# Minibinder variants against a MarR family regulator

The target was a DNA-binding MarR family transcriptional regulator from Actinomycetes.

Target sequence: MTEIDTTGTRELAKALVGLSHHVLHMFNDIGRGHDLTAQQTELVCAVIVRDRVRMSDLGKVMHLEKSNLSGLVDRTEKRGLIMRRRDPEDRRVTYVELTEEGRQVATSTHCEVTRRLNDLVAQLPAEVQLSLTEVVEKITES

Starting binder, 66 residues: SEVERRLEYLRLYGLYLMFFRVDRIARNAGGADPDETAEAILRAVIESLRAIKREADDFLRRAAAQ

Predicted structure:
């Protein structure tokens, strides 16, 4: 039913936007502690999820144009958190990997975000926590 | 264990990237139809959750083969 049930869809989307602002606020606070911008923090997250990532794929993951991506990668590499590596089997392919400092920053960020999220979730009734888990599980089954 | 810790990283950082994407869609909506914006956000969430699941499953398969 296309038009009749859009109110629920709008409310859910609005709630997800609110949640995203809350999570990003945590990241911005933590990123400032490591002297990073929000985009640099996002870049580090994108790389750690994939161990390493091709430059060509990174733009898609972050929804950035090539010139904006190139500048972001340059600044983050200059900060010492990532490095470029050529594929030894195909010199036309360049990967982005985390440095040791980048892994330490990502680990510290993860621990701090996890602690804050646990504090928030612990305030929710247990049945609410279970219901959210079930919804996510159903979405990912398909 | 190391496998469990790595799996936690894959899932949680995947969720962080999902929230970055949601925020970008919302900020870039600028006057677009509210129903189209809501659908784009929900689609992005579903796609992101499924991608996180696939990456976690791939990691577990590789870890089991070791």
């Amino acid at each position: 039913m296309t038009e009749i049930d859009t109110t629920g869809t709008r409310e859910l989307a609005k709630a997800l936007v609110g949640l995203s602002h809350h999570v990003l606020h945590m990241f911005n606070d933590i990123g400032r502690g490591h002297d990073l911008t929000a985009q640099q923090t996002e870049l580090v997250c994108a790389v750690i999820v994939r161990d390493r990532v091709r430059m060509s794929d990174l733009g898609k993951v972050m929804h950035l144009e090539k010139s904006n991506l190139s500048g972001l990668v340059d600044r983050t590499e200059k900060r010492g958190l990532i490095m470029r590596r050529r594929d030894p089997e195909d010199r036309r392919v360049t990967y982005v990997e985390l440095t040791e400092e980048g892994r330490q920053v990502a680990t510290s960020t993860h621990c701090e975000v996890t602690r804050r999220l646990n504090d928030l979730v612990a305030q929710l009734p247990a049945e609410v926590q279970l219901s959210l888990t079930e919804v996510v599980e159903k979405i990912t089954e398909s | 264990s190391e496998v469990e810790r790595r799996l936690e990283y894959l899932r949680l950082y995947g969720l962080y990237l999902m929230f970055f994407r949601v925020d970008r869609i919302a900020r870039n909506a600028g006057g677009a139809d509210p129903d189209e914006t809501a659908e784009a956000i929900l689609r992005a969430v579903i796609e992101s959750l499924r991608a996180i699941k696939r990456e976690a499953d791939d990691f577990l398969r590789r870890a089991a083969a070791q």

The site was mostly helical. Binder helix 1 ran from target I48, V49 and H110, past F27 and E42, to the stretch from V17 to L24. Binder helix 2 met the target from T6 to L16 and near I139. Structures and binding changes alike came from a computational model that assessed predicted interfaces; none was measured. Each mutant was compared with the template it was made from, the best design up to that point.

## 1. A38R

Replacing A38 in binder helix 2 with arginine was predicted to impair binding severely. The alanine had rested against target T9 and R10, whereas the mutant could not be placed reliably on the target. A long, positive side chain probably lacked room there, and target R10 may also have repelled it.

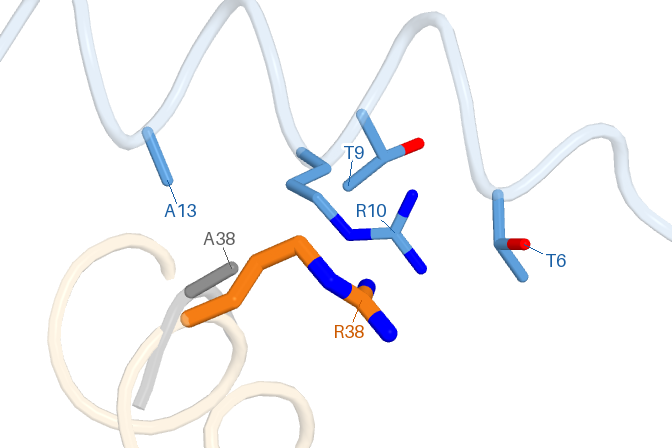
A38R near target T6, T9, R10 and A13, with the old side chain in gray, the new one in orange and target residues in blue. In every panel, a dashed line is a polar contact in that particular model; the text goes by what most predictions agree on, which may be fewer bonds.

## 2. A38L

Leucine at the same position was also predicted to impair binding greatly. It touched target R10 and A13 instead of T9 and R10, and binder I41 lost its contacts with target A13 and L16. Since leucine is uncharged, this suggested that bulk alone could push helix 2 out of place.

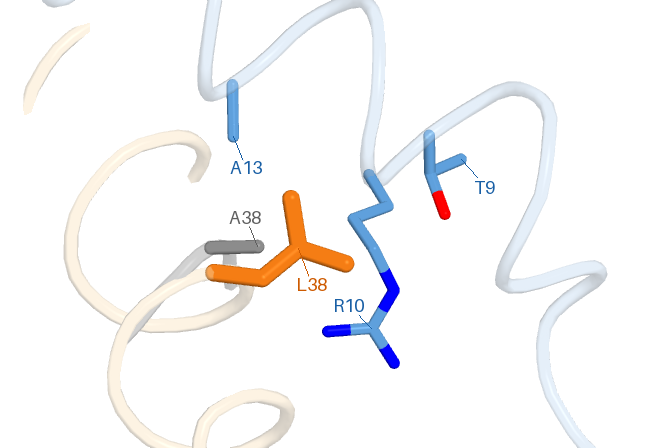
A38L beside target T9, R10 and A13.

## 3. E55R

The charge reversal E55R in helix 2 left predicted binding about the same. The glutamate had formed a salt bridge with target R50. Arginine put a like charge beside that residue and touched target V49, which binder Y13 no longer reached. The salt bridge seemed dispensable, and the starting design remained the template.

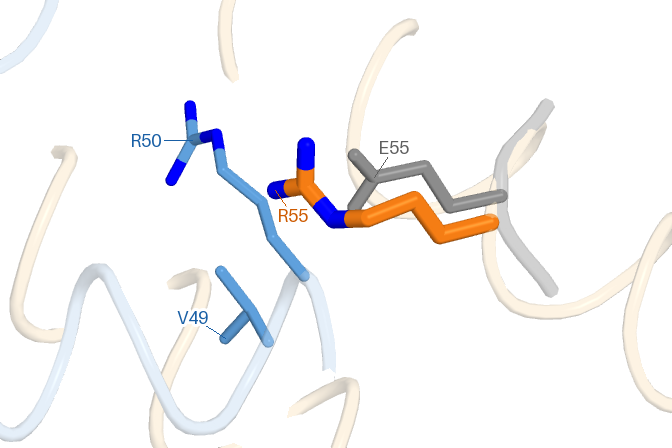
E55R with target V49 and R50.

## 4. L17M

In helix 1, L17M was predicted to make little difference to binding and was not kept. Leucine had contacted target E42, C45 and A46. The more flexible methionine retained only E42, which binder Y16 now touched as well, perhaps offsetting the loss.

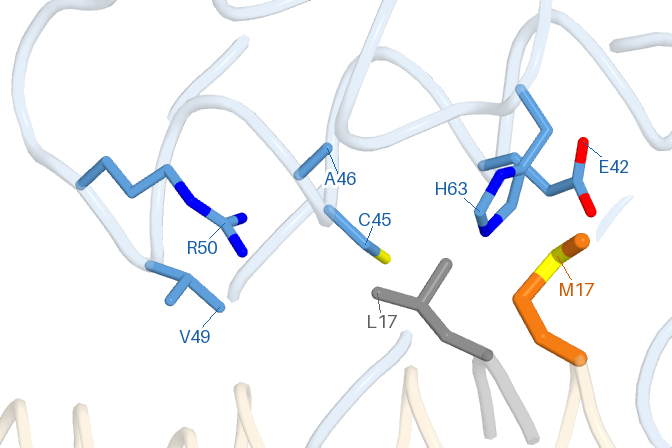
L17M near target E42, C45 and A46.

## 5. V22I

Predicted binding hardly moved with V22I in helix 1. Both side chains lay against target V17 and S20, so the extra carbon of isoleucine found no new partner. The template kept valine.

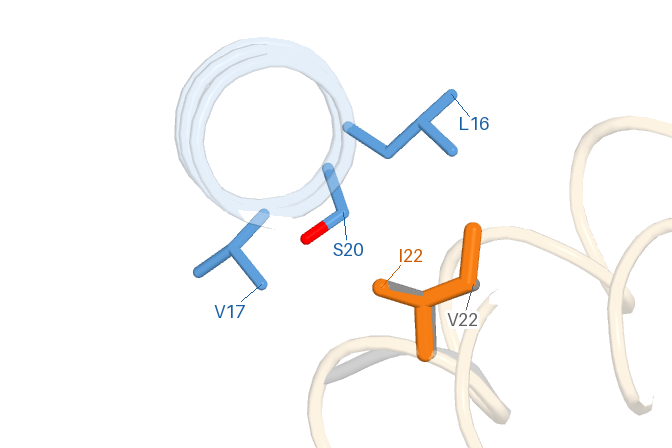
V22I alongside target L16, V17 and S20.

## 6. R50K

Exchanging binder R50 in helix 2 for lysine was predicted to be roughly neutral for binding. Arginine had hydrogen-bonded to the backbone of target I139 and touched S142, while lysine only grazed target I139 and T140. Elsewhere, binder R24 gained a hydrogen bond to the backbone of target M62, possibly compensating. The mutation was not carried forward.

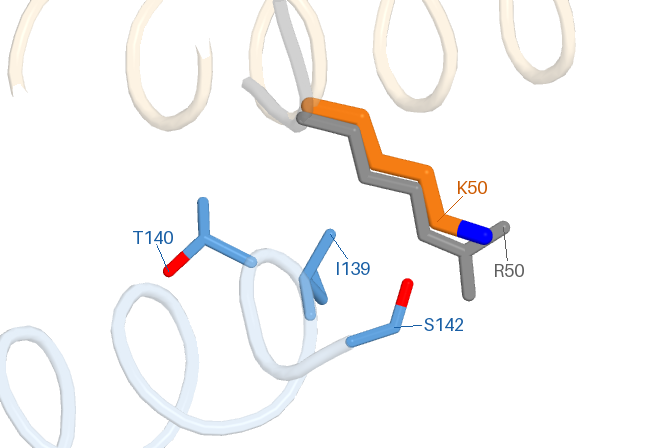
Binder R50K near target I139, T140 and S142.

## 7. I41L

I41L in helix 2 was predicted to impair binding sharply. Isoleucine had nestled against target A13 and L16, but leucine made only glancing contact with target A13 and V17. The two side chains are the same size and differ in where they branch, so the fit probably depended on shape as well as hydrophobicity.

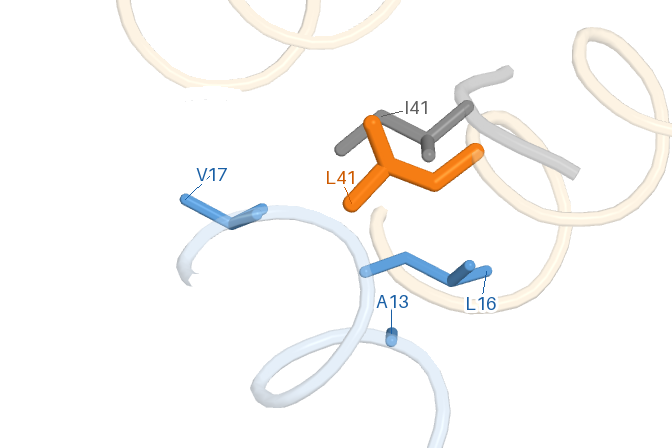
I41L facing target A13, L16 and V17.

## 8. L42V

At the neighbouring position, L42V was predicted to improve binding, and this mutant became the template. Leucine had touched target T9 and L12. Valine kept only L12, but binder V45 gained contact with target L16. The shorter side chain may have let helix 2 settle more snugly against this hydrophobic surface.

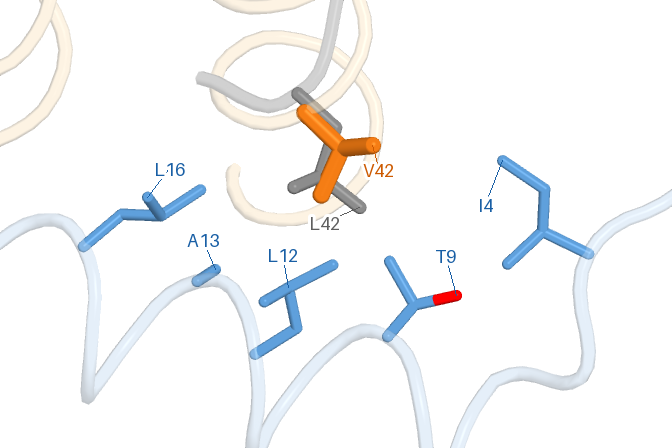
L42V among target T9, L12, A13 and L16.

## 9. A38V

On the new template, A38V was predicted to impair binding heavily. Valine kept alanine's contacts with target T9 and R10 and added A13. Binder E8 and R50 gained hydrogen bonds to target H110 and S142, respectively, and binder Y13 reached target H110. However, binder V42 lost target L12, and binder L10 lost target V49. As with arginine and leucine, extra bulk probably disturbed the seating of the binder, and the added contacts did not make up for it.

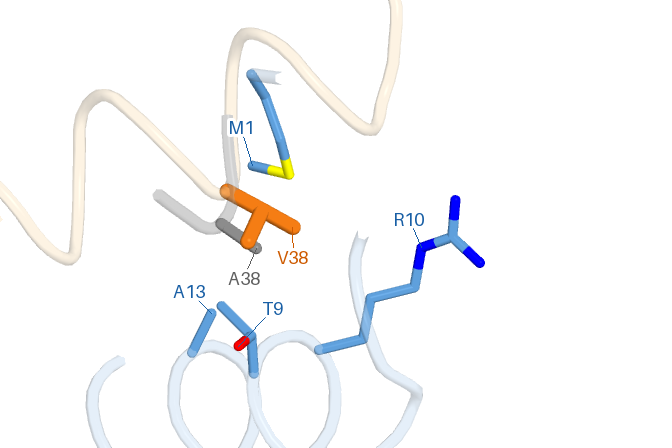
A38V next to target T9, R10 and A13.

## 10. F19L

The helix 1 mutation F19L was predicted to impair binding by a wide margin. The phenylalanine ring had spanned target L19, S20 and V23, of which leucine reached only the last two. Binder E8 also lost target H110, and binder L12 lost target F27 and V113, although binder Y13 picked up H110 and binder Y16 picked up V113. The ring's reach probably helped to position the whole helix.

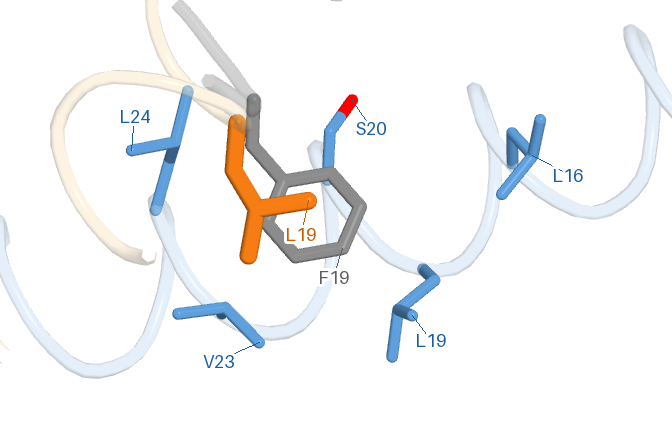
Binder F19L with target L19, S20 and V23.

## 11. E8D

Shortening E8 in helix 1 to aspartate had no clear effect on predicted binding. Either acidic side chain touched target H110. Binder D35 gained a hydrogen bond to target T6, while binder L10 lost contact with target V49. Glutamate stayed in the template.

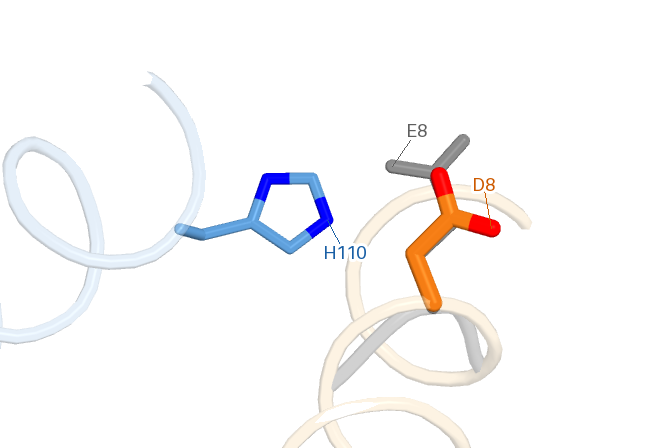
E8D beside target H110.

## 12. R24P

Proline in place of binder R24 was predicted to impair binding severely. Arginine had leaned on target H63, whereas proline made no stable contact with the target. Binder R21 took over at H63, but binder R6 and L12 lost packing against target D51 and F27, respectively. Proline lacks the backbone amide hydrogen used in helical hydrogen bonds, so distortion of helix 1 was a likely cause.

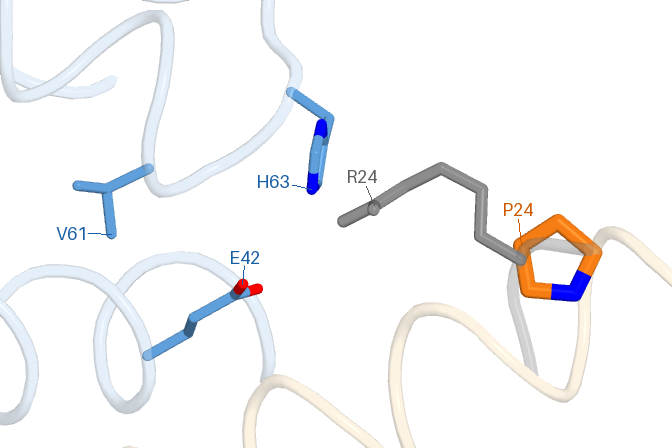
R24P near target E42, V61 and H63.

## 13. I41F

I41F in helix 2 was predicted to impair binding greatly. Isoleucine had fitted against target A13 and L16, but with phenylalanine no dependable arrangement of the complex emerged. Together with I41L, this suggested a closely shaped space that suited neither different branching nor a large ring.

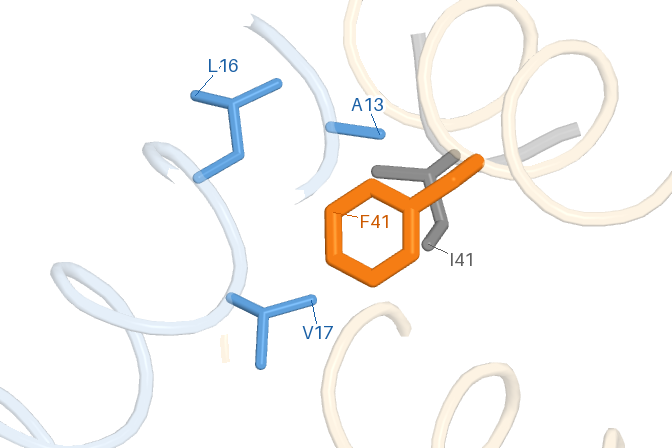
I41F with target A13, L16 and V17.

## 14. F20K

Changing F20 in helix 1 to lysine was predicted to improve binding. Phenylalanine had lain against target L24 and E42. Lysine gave up L24 but stayed against E42 and formed a salt bridge with it. Binder Y16 and D35 gained hydrogen bonds to target E42 and T6, respectively, while binder R6 lost packing against target D51. A positive partner probably suited the carboxylate of target E42 better than a nonpolar ring did. This mutant, which also carried L42V, became the template.

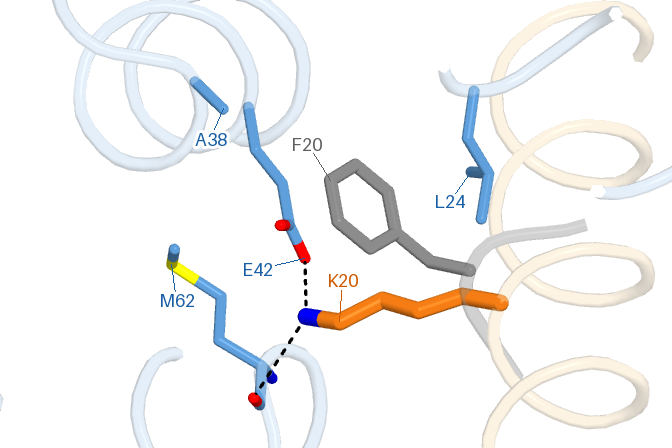
F20K among target L24, A38, E42 and M62.

## 15. R6Y

With R6Y, early in helix 1, predicted binding stayed essentially level. Arginine had made a hydrogen bond to the backbone of target V49 and a salt bridge with target D51. Tyrosine merely brushed target I48 and D51, and binder D35 lost its hydrogen bond to target T6. The contacts did not explain why these losses cost so little. The template was unchanged.

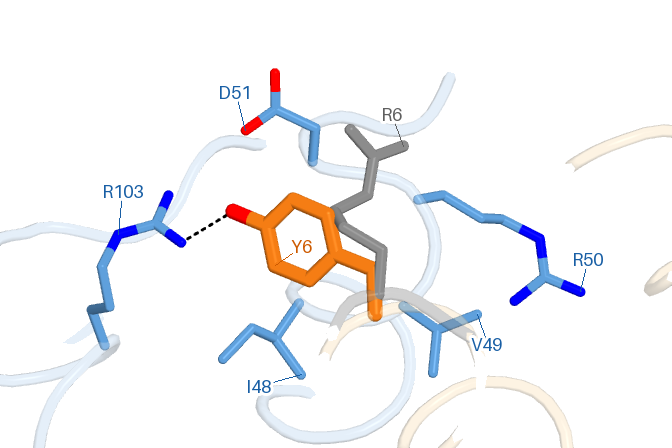
R6Y near target I48, V49 and D51.

## 16. Y13F

Y13F in helix 1 was predicted neither to improve nor to impair binding appreciably, and it was not kept. Both rings contacted target E42, C45, A46, V49 and V61, although the hydrogen bond from binder D35 to target T6 disappeared. The ring appeared to do the work here, with little help from the hydroxyl.

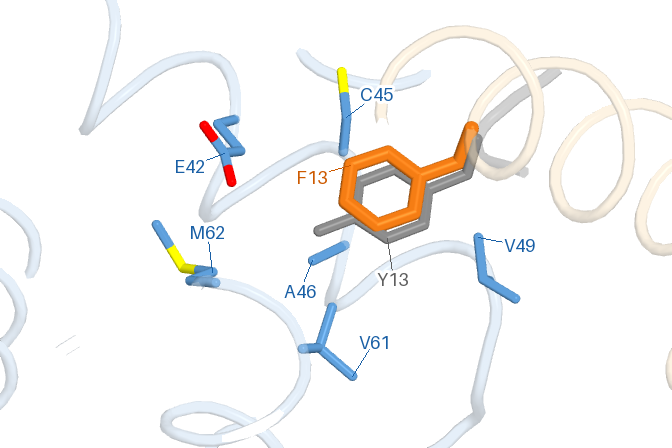
Y13F against target E42, C45, A46, V49 and V61.

## The best design

The top-ranked variant carried L42V and F20K, which together were predicted to improve binding greatly over the start. Its interface was modelled with confidence.

Final sequence: SEVERRLEYLRLYGLYLMFKRVDRIARNAGGADPDETAEAIVRAVIESLRAIKREADDFLRRAAAQ

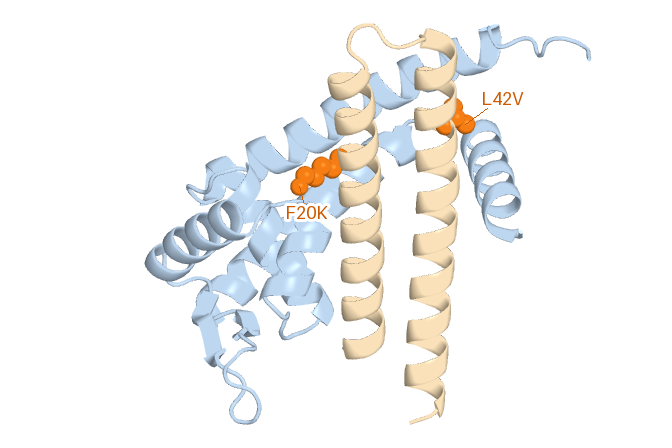
The whole final complex, with the target in pale blue, the binder in pale orange and the side chains changed by F20K and L42V as orange spheres.

## What the target wanted from a binder

On binder helix 1, the predictions favored phenylalanine at position 19, against target L19, S20 and V23, and lysine at position 20, paired with target E42. Either tyrosine or phenylalanine served at binder position 13. Binder Y9, Y16 and D23 supplied further packing and hydrogen bonds, but were never varied. The substitutions tried at binder positions 6, 8, 17, 22, 50 and 55 made little predicted difference, even where a salt bridge was lost.

On binder helix 2, the predictions favored a close nonpolar fit along target T9 to L16: a small alanine at position 38, isoleucine at 41 and valine rather than leucine at 42. They argued against enlarging binder A38, reshaping I41, shrinking F19 or putting proline into helix 1 at position 24.